# Designing a minibinder for a Vibrio LysR-family regulator

The target is a LysR-family transcriptional regulator from Vibrio.

Target sequence: MRVGIDPLVFNQQVKQSLFDFSERFPETELTILTKPSHILGQYLHHHKVDIAIGNPYHKTDYAFNVDELFLVNCLWVAHQDMLQSPLSSSTRILLLDGCEDTVDLSNIAQHNIWILDDSRTILDMCIAQKGIAFLPQHLLDNQTTATKLAPILGETFLFGKQIYASLMWPQHADFSHQHQWIHDKLRKR

Starting binder: PGKYLSAGGGESIEEQERRLYRLLQRAWNRARTPADLNEVQQLYIEIWNESGGRFVAKPLPKPQ

This is the structural model for those sequences.
Amino acid sequence: MRVGIDPLVFNQQVKQSLFDFSERFPETELTILTKPSHILGQYLHHHKVDIAIGNPYHKTDYAFNVDELFLVNCLWVAHQDMLQSPLSSSTRILLLDGCEDTVDLSNIAQHNIWILDDSRTILDMCIAQKGIAFLPQHLLDNQTTATKLAPILGETFLFGKQIYASLMWPQHADFSHQHQWIHDKLRKR
Amino acid sequence: PGKYLSAGGGESIEEQERRLYRLLQRAWNRARTPADLNEVQQLYIEIWNESGGRFVAKPLPKPQ
Repeated sequence: MRVGIDPLVFNQQVKQSLFDFSERFPETELTILTKPSHILGQYLHHHKVDIAIGNPYHKTDYAFNVDELFLVNCLWVAHQDMLQSPLSSSTRILLLDGCEDTVDLSNIAQHNIWILDDSRTILDMCIAQKGIAFLPQHLLDNQTTATKLAPILGETFLFGKQIYASLMWPQHADFSHQHQWIHDKLRKR
Repeated sequence: PGKYLSAGGGESIEEQERRLYRLLQRAWNRARTPADLNEVQQLYIEIWNESGGRFVAKPLPKPQ
């Protein structure tokens, strides 16, 4: 079974559901692909994945079924030392690939923008004070003291956004017993 | 215990978050200059660090 997951929504609840699946179906091969939600829509259409977990509310030419699971808080963050004075237009912005559909690019167009497909590299660059980033809160949990990252307050980078984490699958797909099981598990509280 | 979190109990996590959000909101509403906004940023960092990254401020309206 091939599962596509947006790194923005790949939290502990999703990981635990995959672990529980592997215990229930130990003989089923599981392929997990981590891709931005706009790529996951393409992968569903082209049968590169059987199901996906991501944000369905992006521009796409493809139709798929959607079941909303939970909301993810995403925040603008920086190293605390960078926040001792106001940020300038020379500040580098680090976006996870696919986040450009979530953030208001007109507010940041004057900045040097880097798009990366690896959240760990973004975290490392923020820790090294090499830029600011838009990241899901679950990547920041239990790391605040060690990393010294904090949310940014201000009109331009304000306020986290909530994105939907949704289960997505092809419109006319027949589900196997295992597909139905993981669908039901992910809907569980 | 810390400067912002209740030490002796009696305040739920939800009550604590509401109190801290109101504290941050009041500071934000009083801010008039870039230096004032920076002080509000530092206040949030202190609360964020003391809470271990659990306190996420709700969107704050633009200061008057």

Every structure here, and every rise, fall or standstill in binding, is computed rather than measured.

## The binder's second helix

Does I45H make the binder stick better to the target?

Result: No, predicted binding is far worse. The binder's Ile45 rests against target Gln80 and Leu83, and with histidine there is no reliable bound structure. A polar ring probably suits this spot poorly.

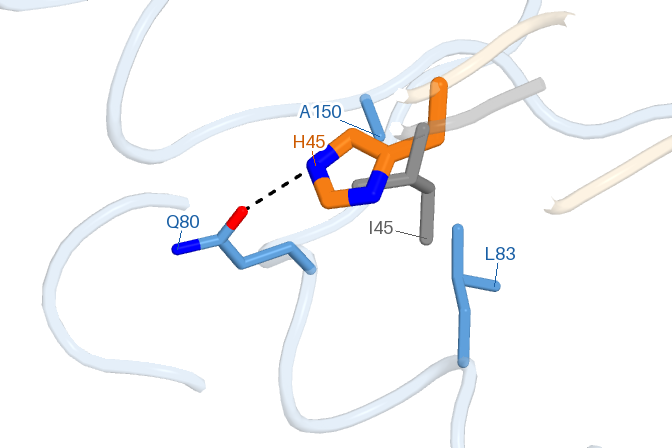
I45H beside Gln80, Leu83 and Ala150, with the old side chain gray, the new one orange and target residues blue. Only one of the repeated predictions is pictured each time, with dashes for its possible hydrogen bonds; some don't hold up in repeat predictions, and the text doesn't count them.

Is Q41F beneficial, detrimental or neutral?

Result: Strongly detrimental, by prediction. The binder's Gln41 lies against target Leu83, Ile152 and Leu153 while hydrogen bonding to the backbone of Pro151 and Leu153. Phenylalanine cannot make those bonds, and the mutant finds no convincing placement.

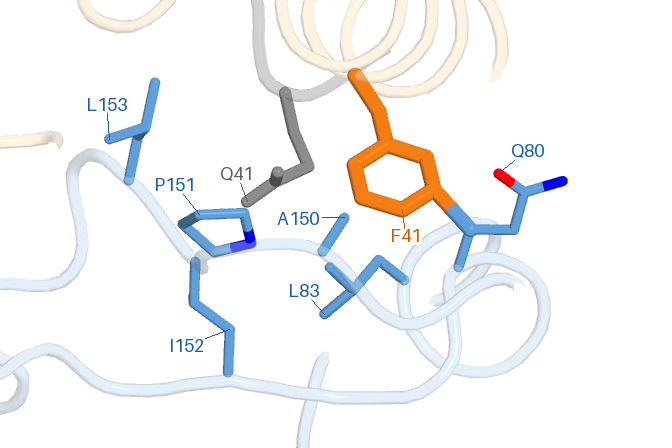
Q41F among target Leu83, Pro151, Ile152 and Leu153.

Does the N38Q mutant gain or lose affinity relative to the parent sequence?

Result: It gains predicted affinity. Binder Asn38 hydrogen bonds to the backbone of target Gln84. Glutamine keeps that bond, adds another to the Leu83 backbone and touches Ser85, probably thanks to its longer reach. This mutant becomes the parent sequence.

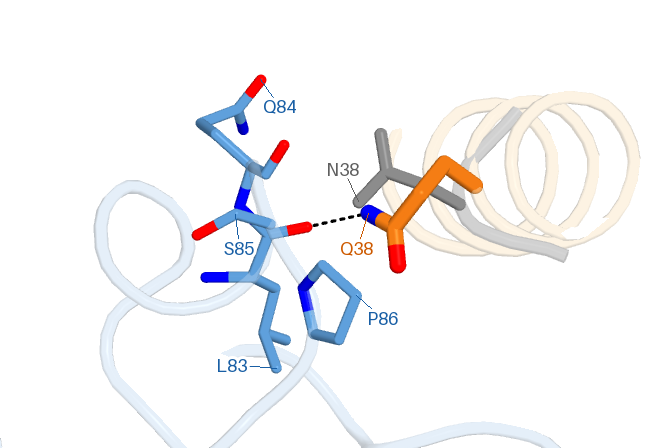
N38Q next to target Leu83, Gln84 and Ser85.

Which way does binding move with Q41D?

Result: Sharply downward in the prediction, with no dependable complex. Aspartate is shorter than glutamine and, when charged, cannot donate a hydrogen bond to a backbone carbonyl. It would also put a charge among the target's nonpolar side chains.

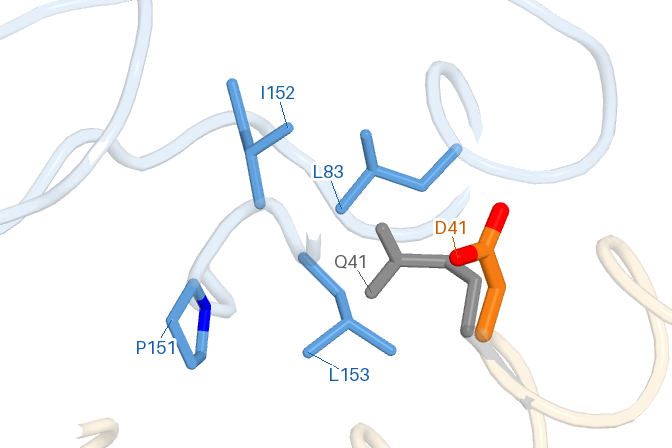
Q41D, laid onto the earlier design's pose, near target Leu83, Pro151 and Leu153.

Would Q41A tighten the binder's hold?

Result: No, the expected hold is far weaker, and the docking is again uncertain. Alanine adds neither bulk nor charge, which suggests that losing glutamine's bonds and packing is damaging enough.

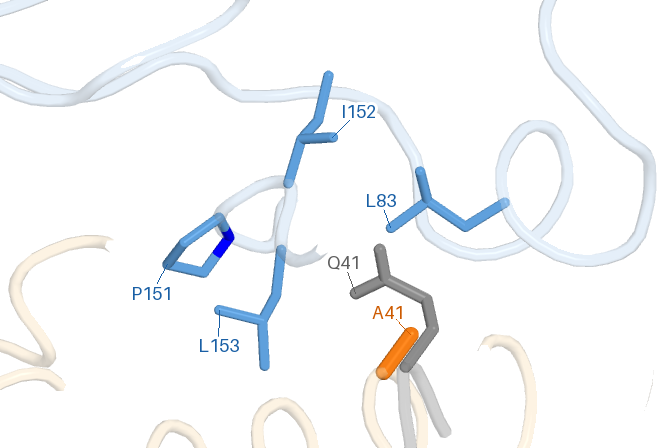
Q41A facing target Leu83, Pro151, Ile152 and Leu153.

## The helix and the loop that follows

Which label fits P1S, R54K and K58Y together: beneficial, detrimental or neutral?

Result: Beneficial, as modelled. Binder position 1 makes no lasting contact either way. Lys54 keeps arginine's backbone hydrogen bond to target Gln137 and now engages Asp141 through packing, a salt bridge and a bond to its backbone. Tyr58 lies against target Lys161 and Gln162, where lysine had no steady partner. Binder Trp48 also gains a bond to the target's Ala146 backbone. No single swap can take the credit, and all three enter the parent sequence.

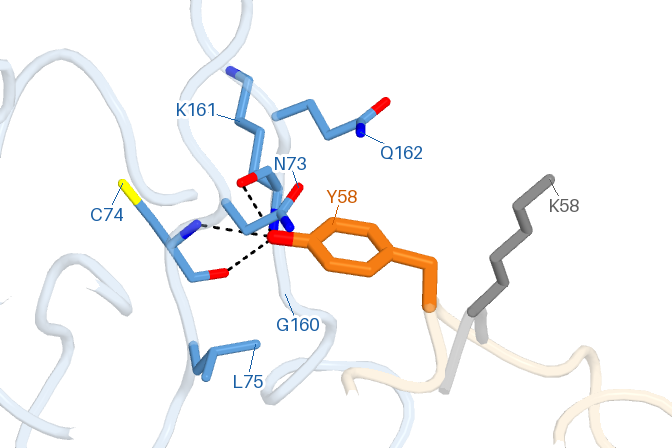
K58Y near target Leu75, Lys161 and Gln162.

Is affinity gained or lost with Y44I, W48Y and Y58H?

Result: Much predicted affinity is lost. In the parent sequence, Tyr44 covers target Pro151 and Leu153, and Tyr58 meets Lys161 and Gln162. Trp48 nestles among target Leu75, Leu140, Ala150 and Pro151, bonding to the backbone of Ala146 and Leu149. The mutant has no trustworthy pose. Shrinking the well-surrounded tryptophan is a plausible cause, but the swaps cannot be separated here.

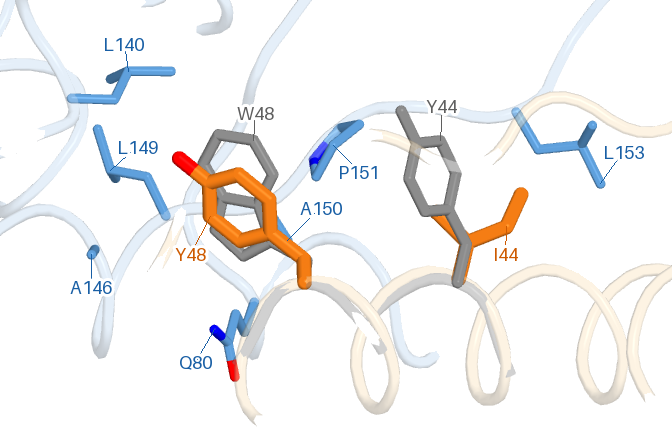
W48Y and Y44I near target Leu140, Ala150, Pro151 and Leu153.

Where does Y44M alone take binding?

Result: Far downward, by computation. Methionine still touches target Pro151 and Leu153, but binder Lys54 loses its Gln137 bond and some of its hold on Asp141, while Phe55 picks up a backbone bond to Gln137. Tyrosine's rigid ring may seat the binder better, though the local contacts do not explain so large a drop.

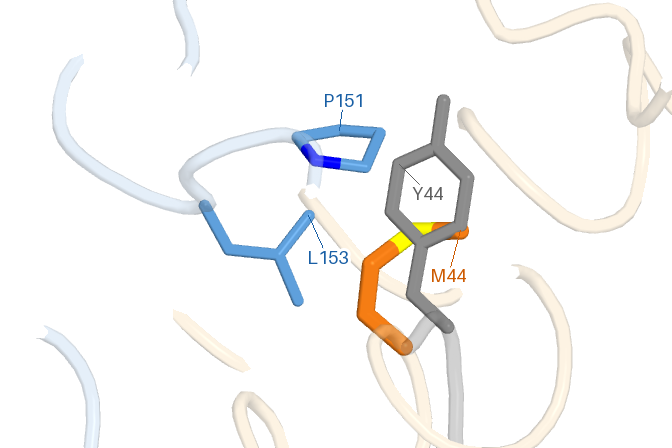
Y44M against target Pro151 and Leu153.

Does G53H help the binder stick?

Result: No, modelled binding is much worse. Binder Gly53 bonds through its backbone to target Gln137. Histidine instead touches Ala146 and Thr147 and bonds to the Ala146 backbone. Binder Trp48 loses its own bond there and Lys54 loosens from Asp141, although Trp28 gains contact with target Phe159. A side chain here seems to disturb its neighbors.

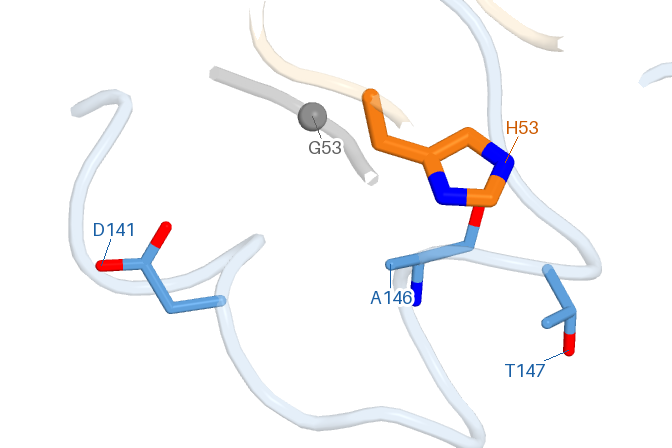
G53H near target Asp141, Ala146 and Thr147.

Should Q38K be called beneficial, detrimental or neutral?

Result: Neutral, in the prediction. The binder's glutamine bonds to the target's Leu83 backbone and touches Ser85, whereas lysine lies against Gln84 and bonds to its backbone. Binder Gln42 loses its bond to Leu83. Another long hydrogen-bond donor apparently serves about as well, and Gln38 stays.

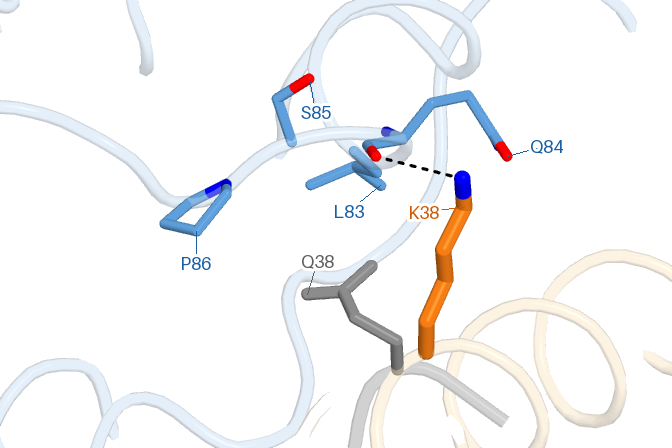
Q38K alongside target Leu83, Gln84 and Ser85.

## Along the binder's tail

Does the Y58D mutant gain or lose affinity?

Result: Neither; computed affinity stays about level. Aspartate trades tyrosine's contacts with target Lys161 and Gln162 for Leu75 and Gly160, and binder Trp28 comes away from target Gly154. The ring seems dispensable at this stage, but the parent sequence keeps it.

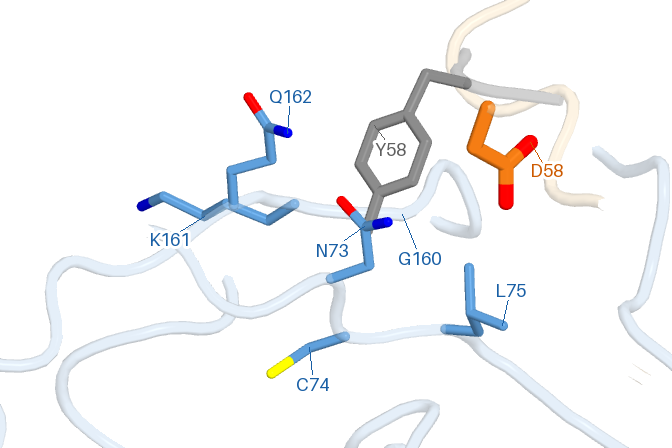
Y58D near target Leu75, Gly160, Lys161 and Gln162.

In which direction do Q42E, Y58F and L60Y push binding?

Result: Downward, as predicted. Binder Gln42 bonds to target Gln84 and the Leu83 backbone, while glutamate only grazes Gln84. Phe58 leaves Lys161 and Gln162 for target Leu153. Tyr60 rests on target Phe159, which leucine merely brushed, and binder Pro61 joins it. The lost hydrogen bonds may outweigh the new packing, but no swap is isolated.

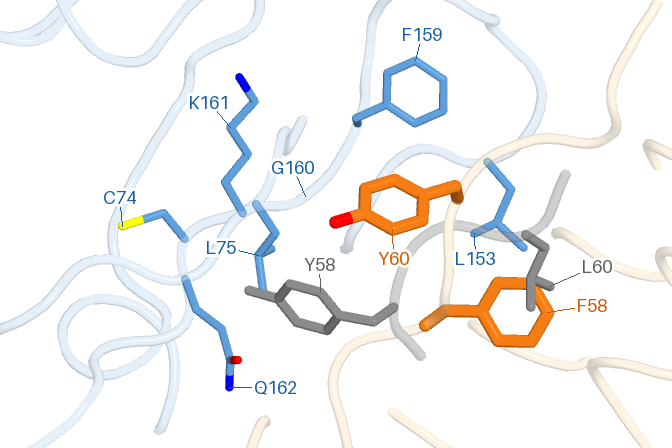
Y58F and L60Y near target Leu153, Phe159, Lys161 and Gln162.

Does A57F give the binder a better grip?

Result: Yes, predicted binding improves. Binder Ala57 has no consistent partner, but phenylalanine reaches target Leu153. Binder Pro59 also settles on Leu153, and Trp28 on target Phe159. The ring probably helps gather a hydrophobic cluster, and it joins the parent sequence.

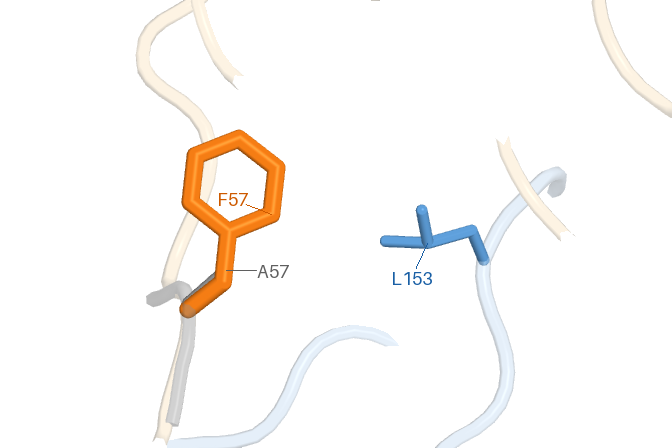
A57F beside target Leu153.

## Across the helix face and its adjoining loop

Are Q38Y, Q41L and Y58F together beneficial, detrimental or neutral?

Result: Heavily detrimental in the model, with no credible binding arrangement. The swaps remove the amides of binder Gln38 and Gln41, both bonded to target backbone. They also remove the hydroxyl of Tyr58, a residue that now spans target Asn73, Leu75 and Gly160 to Gln162 and bonds to the backbone of Cys74 and Lys161. Earlier mutants make Gln41 a likely, though unproven, culprit.

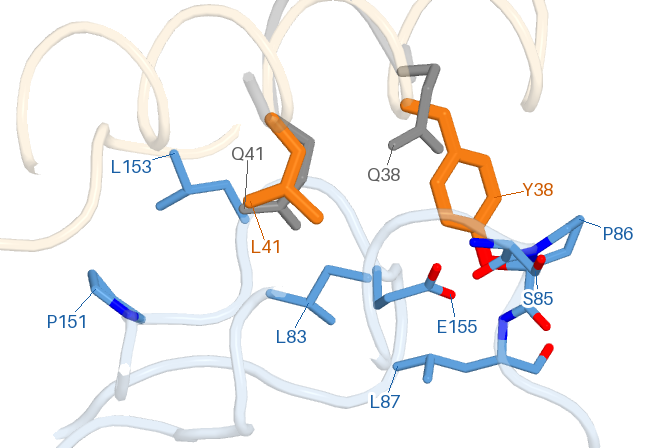
Q38Y and Q41L near target Leu83, Ser85, Pro151 and Leu153.

Does a mutant with Y44M, I45T and G53N gain or lose affinity?

Result: It loses a great deal of expected affinity and cannot be placed with confidence. The swaps alter the binder's packing on target Pro151 and Leu153, its packing on Gln80 and Leu83, and the glycine bonded to Gln137. Y44M is already costly alone, so this says little about the others.

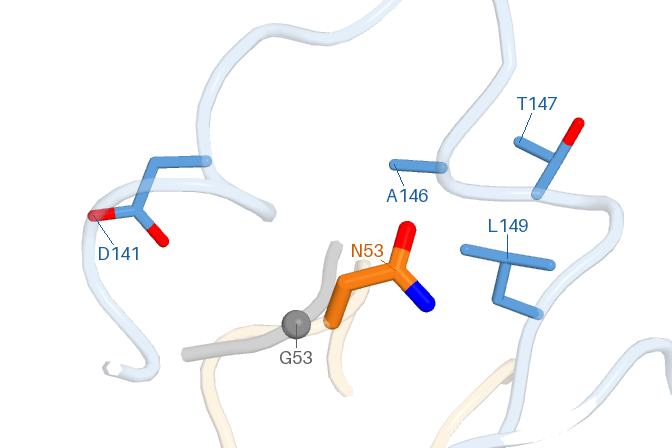
G53N near target Asp141, Ala146, Thr147 and Leu149.

Which way does binding go with Q38E, V40L and Q41N?

Result: Steeply downward, by prediction. Glu38 gives up glutamine's contacts with target Leu83 to Ser85, while Leu40 touches Leu153 just as valine does. Asn41 keeps the backbone bonds to target Pro151 and Leu153 but no longer reaches Leu83 or Ile152. Elsewhere, binder Ile45 gains target Ala150 and Trp28 loses Gly154. The shorter amide and the acid are both plausible causes.

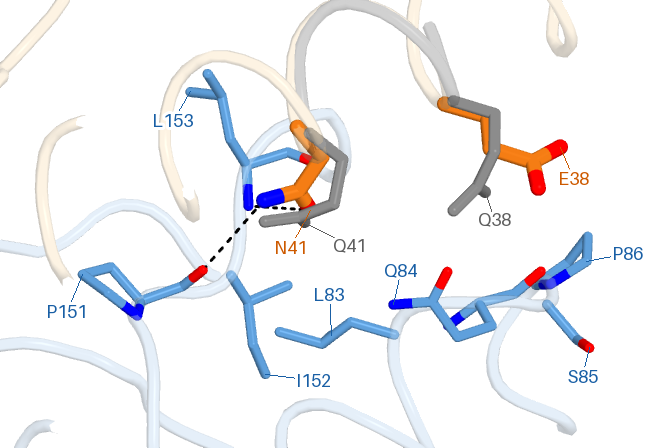
Q41N and Q38E near target Leu83, Gln84, Pro151 and Leu153.

Do Q38L, Q41M and G53H make the binder stick better?

Result: No, computed binding is far worse, and no reliable complex emerges. Leucine and methionine cannot replace the glutamines' hydrogen bonds to the target's backbone. G53H is damaging by itself, however, so the blame cannot be divided.

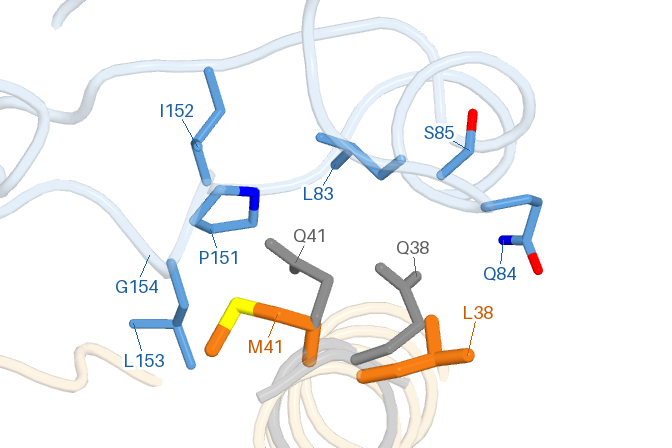
Q41M and Q38L, laid onto the earlier design's pose, near target Leu83, Gln84, Pro151 and Leu153.

## What this target wants

The best design carries P1S, N38Q, R54K, A57F and K58Y. It is predicted to bind far better than the starting binder, with a confidently modelled interface.

Final binder: SGKYLSAGGGESIEEQERRLYRLLQRAWNRARTPADLQEVQQLYIEIWNESGGKFVFYPLPKPQ

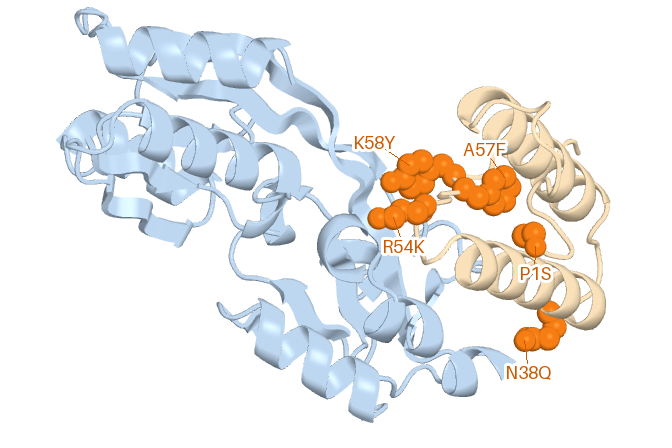
The final complex, with the target pale blue, the binder pale orange and side chains that differ from the start as orange spheres.

The predictions favor keeping the core of the binder's second helix. Position 41 wants glutamine, which seems to combine the reach to pack on target Leu83 and Ile152 with an amide for the Pro151 and Leu153 backbone. Tyr44 supplies a ring over Pro151 and Leu153, and Ile45 a nonpolar side chain against Leu83. Trp48 fills the site by target Leu75 and Leu140, though it is never swapped alone.

Around that core, the predictions favor a long hydrogen-bond donor at binder position 38, glycine at 53 and phenylalanine at 57 to cover target Leu153. Gln42 and Asn49 bond to target Gln84 and Gln80, and Lys54 pairs with Asp141, although their individual value is untested. Tyr58 makes broad contact in the final design but tolerates aspartate before Phe57 arrives.

They argue against replacing Gln41, methionine at 44, and histidine at 45 or 53. Acids at 38 and 42 are also suspect, though they appear only alongside other swaps.